# Fitting an antibody to ferrous iron transport protein A

How does an antibody grip a greasy loop with charged side chains all around it? That was the problem posed by this site on ferrous iron transport protein A from Eubacteriales. Burying a nonpolar surface is usually favorable, but stripping water from nearby charges and backbone groups has a price.

Here is the target: MLTLNDLKKNETGIITEIHLTGLMKCRLIDMGVTTGAAVTMLRAAPLGDPIEFHILGYSLSLRRNEAKKIIIERTTDKNGCN

And here is the starting antibody Fv: VH: QVQLQESGPGLVKPSETLSLTCTVSGFSVSIGAWHWVRQAPGKGLEWLGVIIYGGYTDYNTPFTSRLTISVDTSKNQFSLKLSSVTAADTAVYYCARDDDDDDVHWGQGTLVTVSS VL: EIVLTQSPDFQSVTPKEKVTITCRASQSISDGLHWYQQKPDQSPKLLIKHASESVSGIPSRFSGSGSGTDFTLTINSLEAEDAATYYCQQSRSTPPTFGQGTKLEIK

A model of the two together, with the target as the first chain:
Amino acid sequence: MLTLNDLKKNETGIITEIHLTGLMKCRLIDMGVTTGAAVTMLRAAPLGDPIEFHILGYSLSLRRNEAKKIIIERTTDKNGCN
Amino acid sequence: QVQLQESGPGLVKPSETLSLTCTVSGFSVSIGAWHWVRQAPGKGLEWLGVIIYGGYTDYNTPFTSRLTISVDTSKNQFSLKLSSVTAADTAVYYCARDDDDDDVHWGQGTLVTVSS
Amino acid sequence: EIVLTQSPDFQSVTPKEKVTITCRASQSISDGLHWYQQKPDQSPKLLIKHASESVSGIPSRFSGSGSGTDFTLTINSLEAEDAATYYCQQSRSTPPTFGQGTKLEIK
């Protein structure tokens, strides 16, 4: 099962499920982080947390533990070239 | 220019709590990722944990039951408490900031010795 | 946990020579590998980020390469001030982990 934590730099995934709970889930929903959104990994900080993502025209930073709870499909898989 | 400085007791008795503070100047502690990393004498570096966005914490697995990282925004500081210490916790302790635009800022480090 | 193994542990080198230090990860970390320099009684200093990207204020003689599991730090023309211990560090998985270090001395 692929998550946002599995994206390499400049790879894009489409959110399919959000397994976060509590206040962080509410914050993400308020920011428009929902199923169907395209998310691109920009970079991880050198000590590994947080990871910066591009979504809906803006940057969003998530901890790896949070990113592991957001399920995606890779866009290359959707293109079906293999 | 971001500057970080560790402070706290250099000697802690076994079974007690190691308590350190990192004083931040030149930048708000409320923004960014604030790490603690340690280095036992003559050994490599070991990441302890991080606090980000003024409250989100993540700790290295061996320390989850003993470690607390917290922020005091009024003093522009973040802190480490490590409970139930042993001689194995003797190390130089560094605070560090991850920078969104590609640098890591480190404090000077402070030696903490755990001894009777 | 991802283990990083550096080679060599120790190297004595002549100034102006090219120095190569390697880091091998126990599993693929893509380009999530960073290099630090640490001099005695000093904090670590970031040299190279994301395997090969330069860091502001770091001399151009330092360069990095690699992806996946095998990474290399190169010092193209060693200066006397480069005597230090060098660490690789991965950011692909929590916890971030460091290699055991490579100590460089000047002949």

Numbering runs sequentially along each chain. Antibody residues are marked heavy or light, and all others belong to the target. Every structure and binding verdict here came from computation rather than experiment. Each trial edited the parent sequence, meaning the best design up to that point.

## Trial 1: heavy I52E and light S91F

We begin with heavy Ile52, which lay against Pro50 and Arg63, and light Ser91, which touched Pro46 and made a backbone hydrogen bond to Arg64. Predicted affinity decreased sharply, and the starting design stayed.

The variant could not be placed reliably, so no contacts explained the loss. Crowding by phenylalanine or burial of glutamate could have contributed.

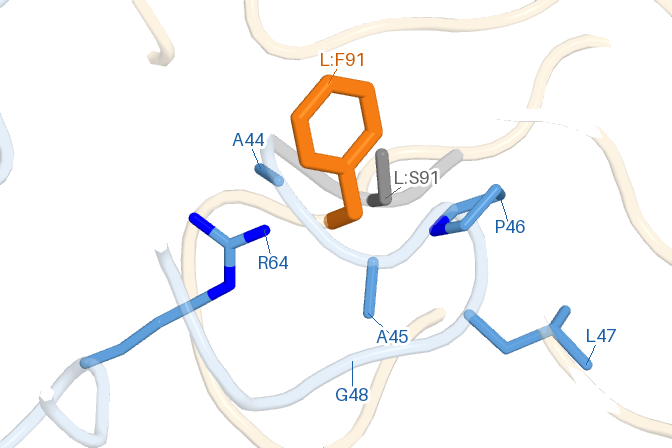
Light S91F is shown near target Ala44 through Gly48 and Arg64, with the old side chain gray, the new one orange and the target blue. Throughout, dashed lines are the polar contacts of just the one model drawn; only those that persist from model to model count as bonds in the text.

## Trial 2: heavy I52Y and light V55I

Heavy Ile52, beside Pro50 and Arg63, now became tyrosine, while light Val55 had no lasting target contact. Predicted affinity was essentially unchanged, so the parent sequence stood.

The tyrosine hydrogen-bonded to Asp49 and rested against it and Arg63. Light Ile55 stayed disengaged, and light His50 picked up Ala44. Notice that added contacts did not guarantee a gain.

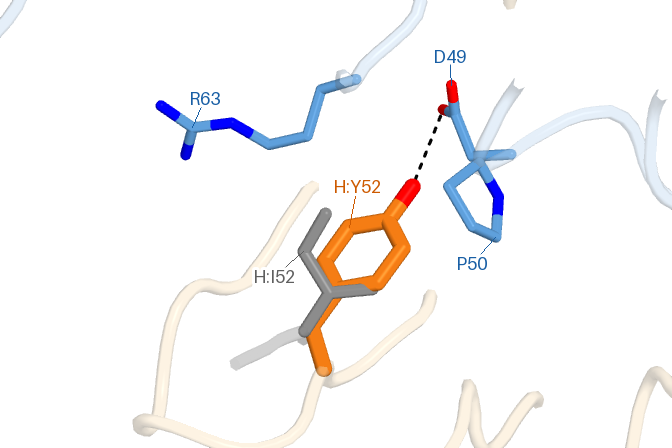
Heavy I52Y appears with target Asp49, Pro50 and Arg63.

## Trial 3: heavy Y53D and Y56D

Heavy Tyr53 only grazed Ser61, whereas heavy Tyr56 leaned on Met24 and Arg63. With aspartate at both positions, predicted affinity increased, and this became the parent sequence.

Heavy Asp56 touched Asn65, heavy Asp53 sat near the similarly charged Glu66, and light Pro96 left Leu47. Those contacts hardly explained the gain. Perhaps extra negative charge suited a site rich in lysine and arginine.

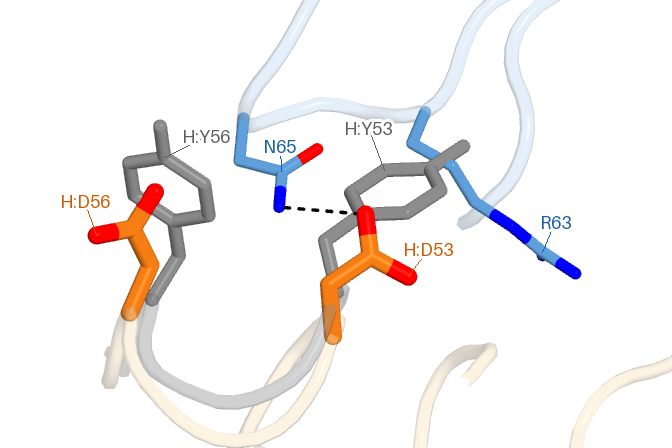
Heavy Y53D and Y56D appear with target Arg63 and Asn65, the old binder overlaid on the new pose.

## Trial 4: heavy D53N and light D31F

Heavy Asp53 lay near Glu66, and light Asp31 formed a salt bridge with Lys9. What did removing both charges do? The score hardly moved, and neither edit was kept.

Heavy Asn53 found no steady partner, and light Phe31 met Lys8. The pose shifted, separating light Glu53 from Arg43 but pairing heavy Asp58 with Arg63, so gains and losses may have cancelled.

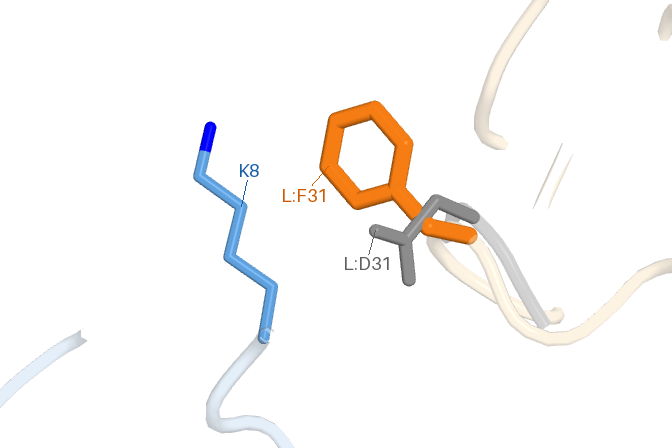
Light D31F appears with target Lys8, the old binder overlaid on the new pose.

## Trial 5: heavy A96Q and D100S

In CDR-H3, heavy Ala96 just brushed Leu47, and heavy Asp100 had no consistent contact. These edits were expected to hurt and were dropped.

Heavy Gln96 reached Leu47 and heavy Ser100 met Arg43 and Ala44, but the pose moved. Heavy Val104 lost Leu47, and light Asp31 lost its bridge to Lys9. The new packing may have displaced a better arrangement.

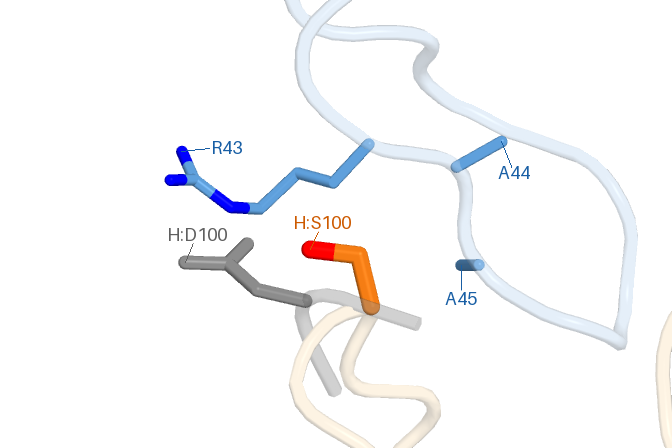
Heavy D100S appears with target Arg43, Ala44 and Ala45, the old binder overlaid on the new pose.

## Trial 6: heavy A33Y and light H34K

Heavy Ala33 sat against Asp49, and light His34 against Pro46. The variant was far inferior by the score, leaving the parent sequence in place.

No trustworthy pose emerged. Tyrosine may have been too large, or lysine too costly to bury beside proline.

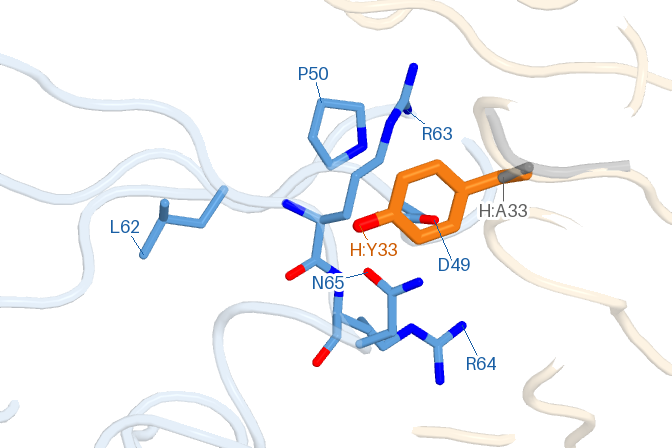
Heavy A33Y appears with target Asp49, Pro50 and Leu62 through Asn65, the variant overlaid on the earlier pose.

## Trial 7: heavy G32Y and A33H

Heavy Gly32 skimmed Arg63, and neighboring heavy Ala33 touched Asp49. Enlarging both decreased predicted affinity, and the edits were discarded.

Heavy Tyr32 made no lasting contact, while heavy His33 met Pro50. Among other changes, light Asp31 lost its bridge to Lys9, and heavy Asp58 approached the like-charged Asp49. This stretch may prefer small residues, though neither edit was tested alone.

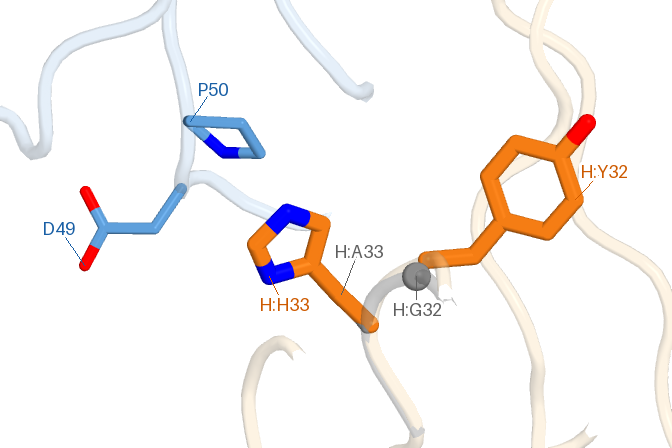
Heavy A33H and G32Y appear with target Asp49 and Pro50, the old binder overlaid on the new pose.

## Trial 8: heavy I52F and D98E

Heavy Ile52 by now touched Arg63 and Asn65. Heavy Asp98 lay against Ala45 and Leu47, hydrogen-bonding to the backbone of Leu47 and Gly48. The pair was expected to reduce affinity and was set aside.

Heavy Phe52 added packing against Asp49, and heavy Glu98 extended its reach to Pro46 and the Asp49 backbone. The contacts did not account for the loss, although burying a longer acid might have been costly.

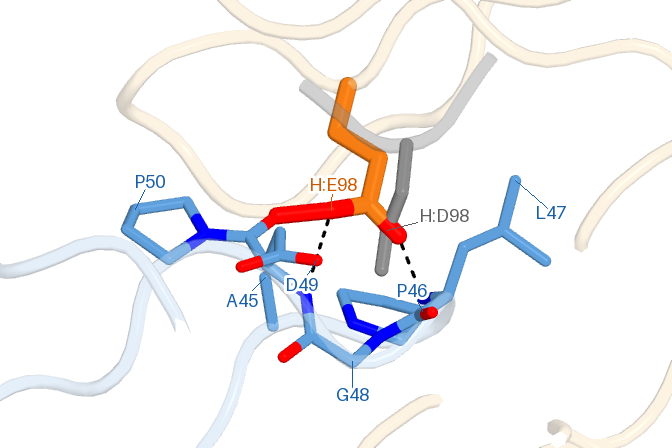
Heavy D98E appears beside target Ala45 through Pro50.

## Trial 9: heavy I52Y and D98N

Take the same positions again, heavy Ile52 on Arg63 and Asn65, and heavy Asp98 on Ala45, Leu47 and Gly48. Predicted affinity increased, and both edits entered the parent sequence.

Heavy Tyr52 kept that packing and hydrogen-bonded to Asp49, which a phenylalanine side chain cannot do. Heavy Asn98 retained Ala45 and Leu47, including the Leu47 backbone bond, but released Gly48. Tyrosine had brought no gain in trial 2, so the benefit may have come from a neutral amide being easier to bury. The background differed, however, so the credit remained uncertain.

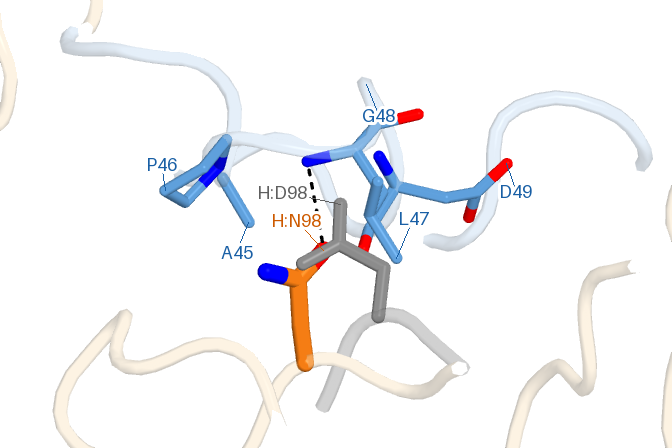
Heavy D98N appears beside target Ala45 through Asp49.

## Trial 10: light D31K and H34D

Light Asp31 was paired with Lys9, and light His34 rested on Pro46. Predicted affinity decreased steeply, and the parent sequence was retained.

Light Lys31 scarcely reached Lys9. Light Asp34 still touched Pro46, but heavy Asn98 traded its hold on Ala45 and Leu47 for a bond to the Pro46 backbone. Repulsion at Lys9 and a charge against the nonpolar loop were both plausible causes.

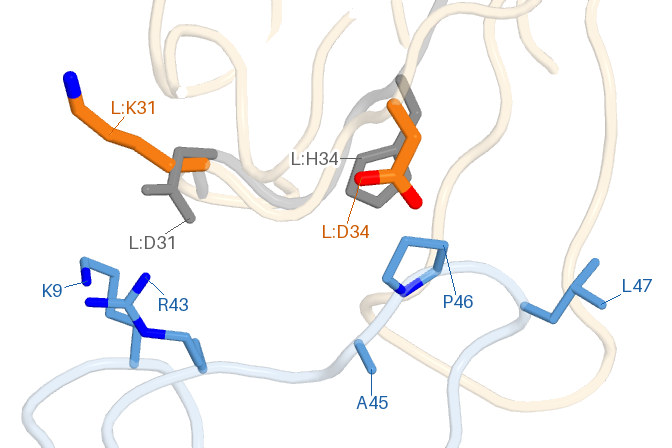
Light H34D and D31K appear with target Lys9, Arg43 and Ala45 through Leu47.

## Trial 11: light D31Q and E53D

Both old residues made salt bridges, light Asp31 to Lys9 and light Glu53 to Arg43. The result was inferior by the score and was not carried forward.

Light Gln31 touched Lys9 without pairing charges, the shorter light Asp53 lost Arg43, and heavy Asp56 lost a bridge to Lys69. Trial 4 had tolerated similar light-chain losses, but there a new bridge formed elsewhere, which may explain the difference.

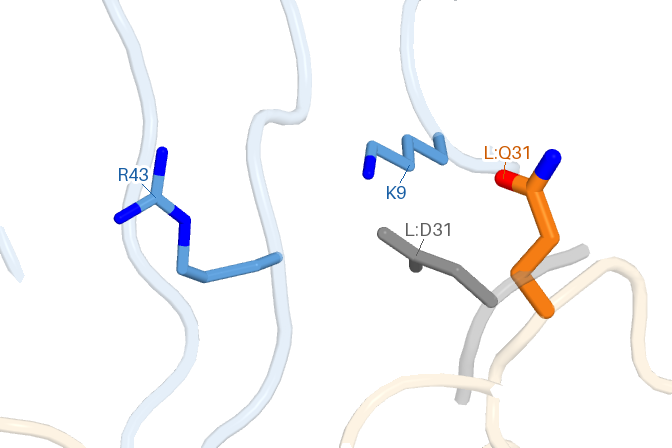
Light D31Q appears with target Lys9 and Arg43.

## Trial 12: heavy Y52Q and V104L

Heavy Tyr52 bonded to Asp49 and lay across it, Arg63 and Asn65, while heavy Val104 touched Pro46 and Leu47. The edits were expected to hurt, so the parent sequence held.

Heavy Gln52 preserved the hydrogen bond but packed only against Arg63. Heavy Leu104 lost Pro46, and heavy Asp56 lost its Lys69 bridge. Shape apparently mattered alongside hydrogen bonding.

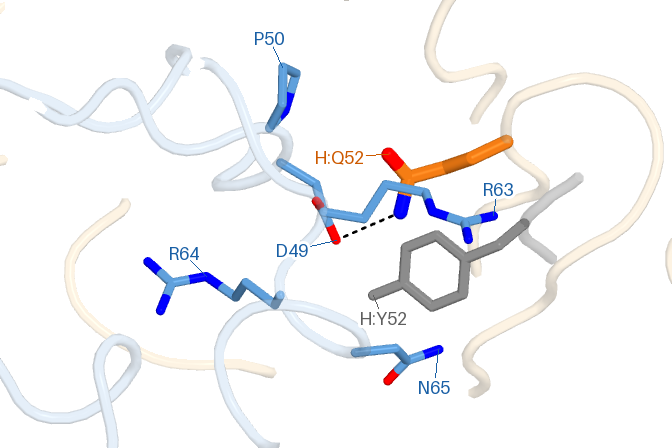
Heavy Y52Q appears with target Asp49, Pro50 and Arg63 through Asn65.

## Trial 13: heavy Y52I and D56Y

These edits restored starting residues. Heavy Tyr52 had its bond to Asp49, and heavy Asp56 bonded to Asn65 and paired with Lys69. Predicted affinity decreased, and the reversions were rejected.

Heavy Ile52 merely touched Arg63, and heavy Tyr56 Asn65, while heavy Asp58 lost a bridge to Lys68. That suggested this patch favored polar partners over packing alone.

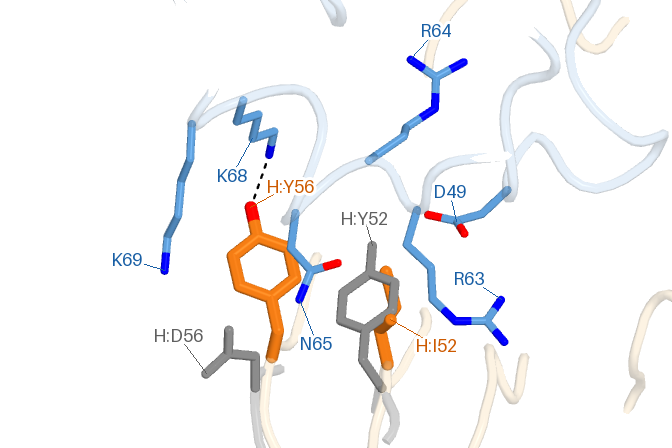
Heavy Y52I and D56Y appear with target Asp49, Arg63 through Asn65, Lys68 and Lys69.

## Trial 14: heavy A96R and light E53Y

Heavy Ala96 made glancing contact with Leu47, and light Glu53 bridged to Arg43. This combination was expected to reduce affinity greatly and was abandoned.

Heavy Arg96 pressed against Leu47, light Tyr53 found no stable partner, and heavy Asn98 lost Ala45 and its Leu47 backbone bond. A bulky cation probably disturbed the fit around the loop, with the missing salt bridge possibly adding to the cost.

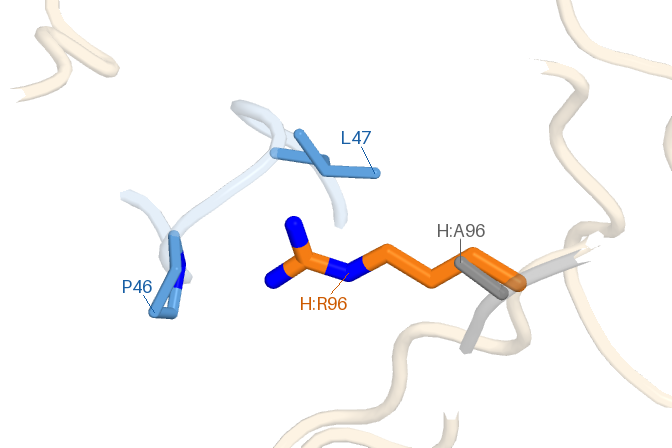
Heavy A96R appears with target Pro46 and Leu47.

## Trial 15: heavy D102E and light S93D

Heavy Asp102 rested on Ala45 and Pro46, and light Ser93 hardly reached Arg64. The variant was superior by the score and became the parent sequence.

Heavy Glu102 kept its packing and bridged to Arg43, while light Asp93 bridged to Lys8. Together these pairs likely outweighed the contacts lost between heavy Val104 and Pro46 and between light Ser91 and Arg64.

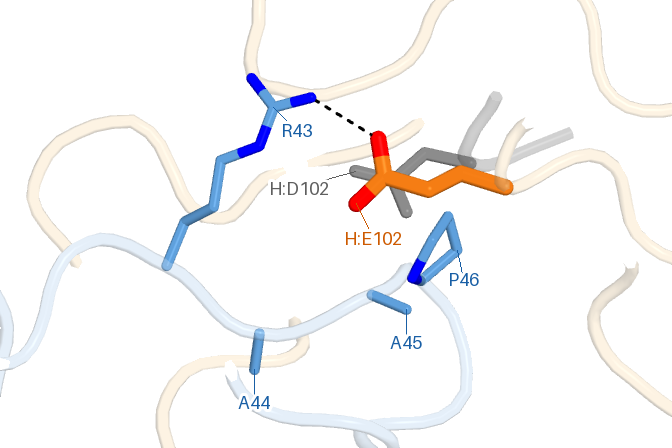
Heavy D102E appears with target Arg43 through Pro46.

## What this target wants from a binder

The best design carried heavy I52Y, Y53D, Y56D, D98N and D102E, plus light S93D. It was far superior to the start by the score, although its modelled interface was only moderately confident.

Here is its sequence: VH: QVQLQESGPGLVKPSETLSLTCTVSGFSVSIGAWHWVRQAPGKGLEWLGVIYDGGDTDYNTPFTSRLTISVDTSKNQFSLKLSSVTAADTAVYYCARNDDDEDVHWGQGTLVTVSS VL: EIVLTQSPDFQSVTPKEKVTITCRASQSISDGLHWYQQKPDQSPKLLIKHASESVSGIPSRFSGSGSGTDFTLTINSLEAEDAATYYCQQSRDTPPTFGQGTKLEIK

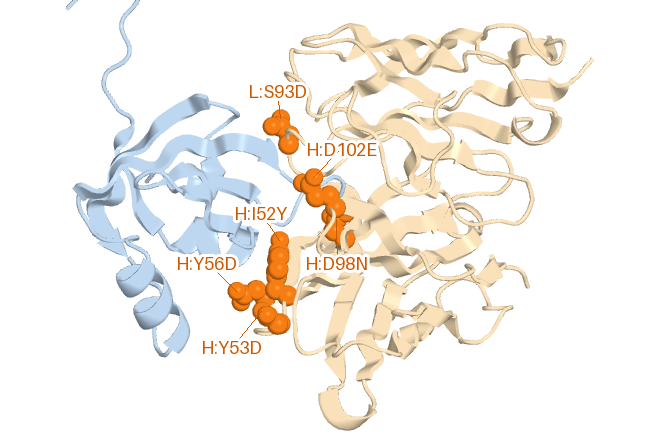
The whole final complex shows the target in pale blue and the binder in pale orange, with side chains that differ from the start as orange spheres.

So what should we take away? At the center, the predictions favored a snug, largely uncharged pocket for Pro46 and Leu47, lined by heavy His35, Asn98 and Val104 and light His34, Gln89 and Ser91, with the amides bonding to the target's backbone. Beside it, they favored tyrosine at heavy 52, offering a ring to Arg63 and Asn65 and a hydroxyl to Asp49.

Around the rim, they favored acids that could reach basic partners: heavy Asp56 for Lys69, heavy Asp58 for Lys68, heavy Glu102 and light Glu53 for Arg43, light Asp31 for Lys9, and light Asp93 for Lys8.

They disfavored designs with bulk at heavy 33, heavy 96 or light 91, a charge at light 34, or salt bridges lost without replacement. Because the edits came in pairs, each of these preferences remained an inference.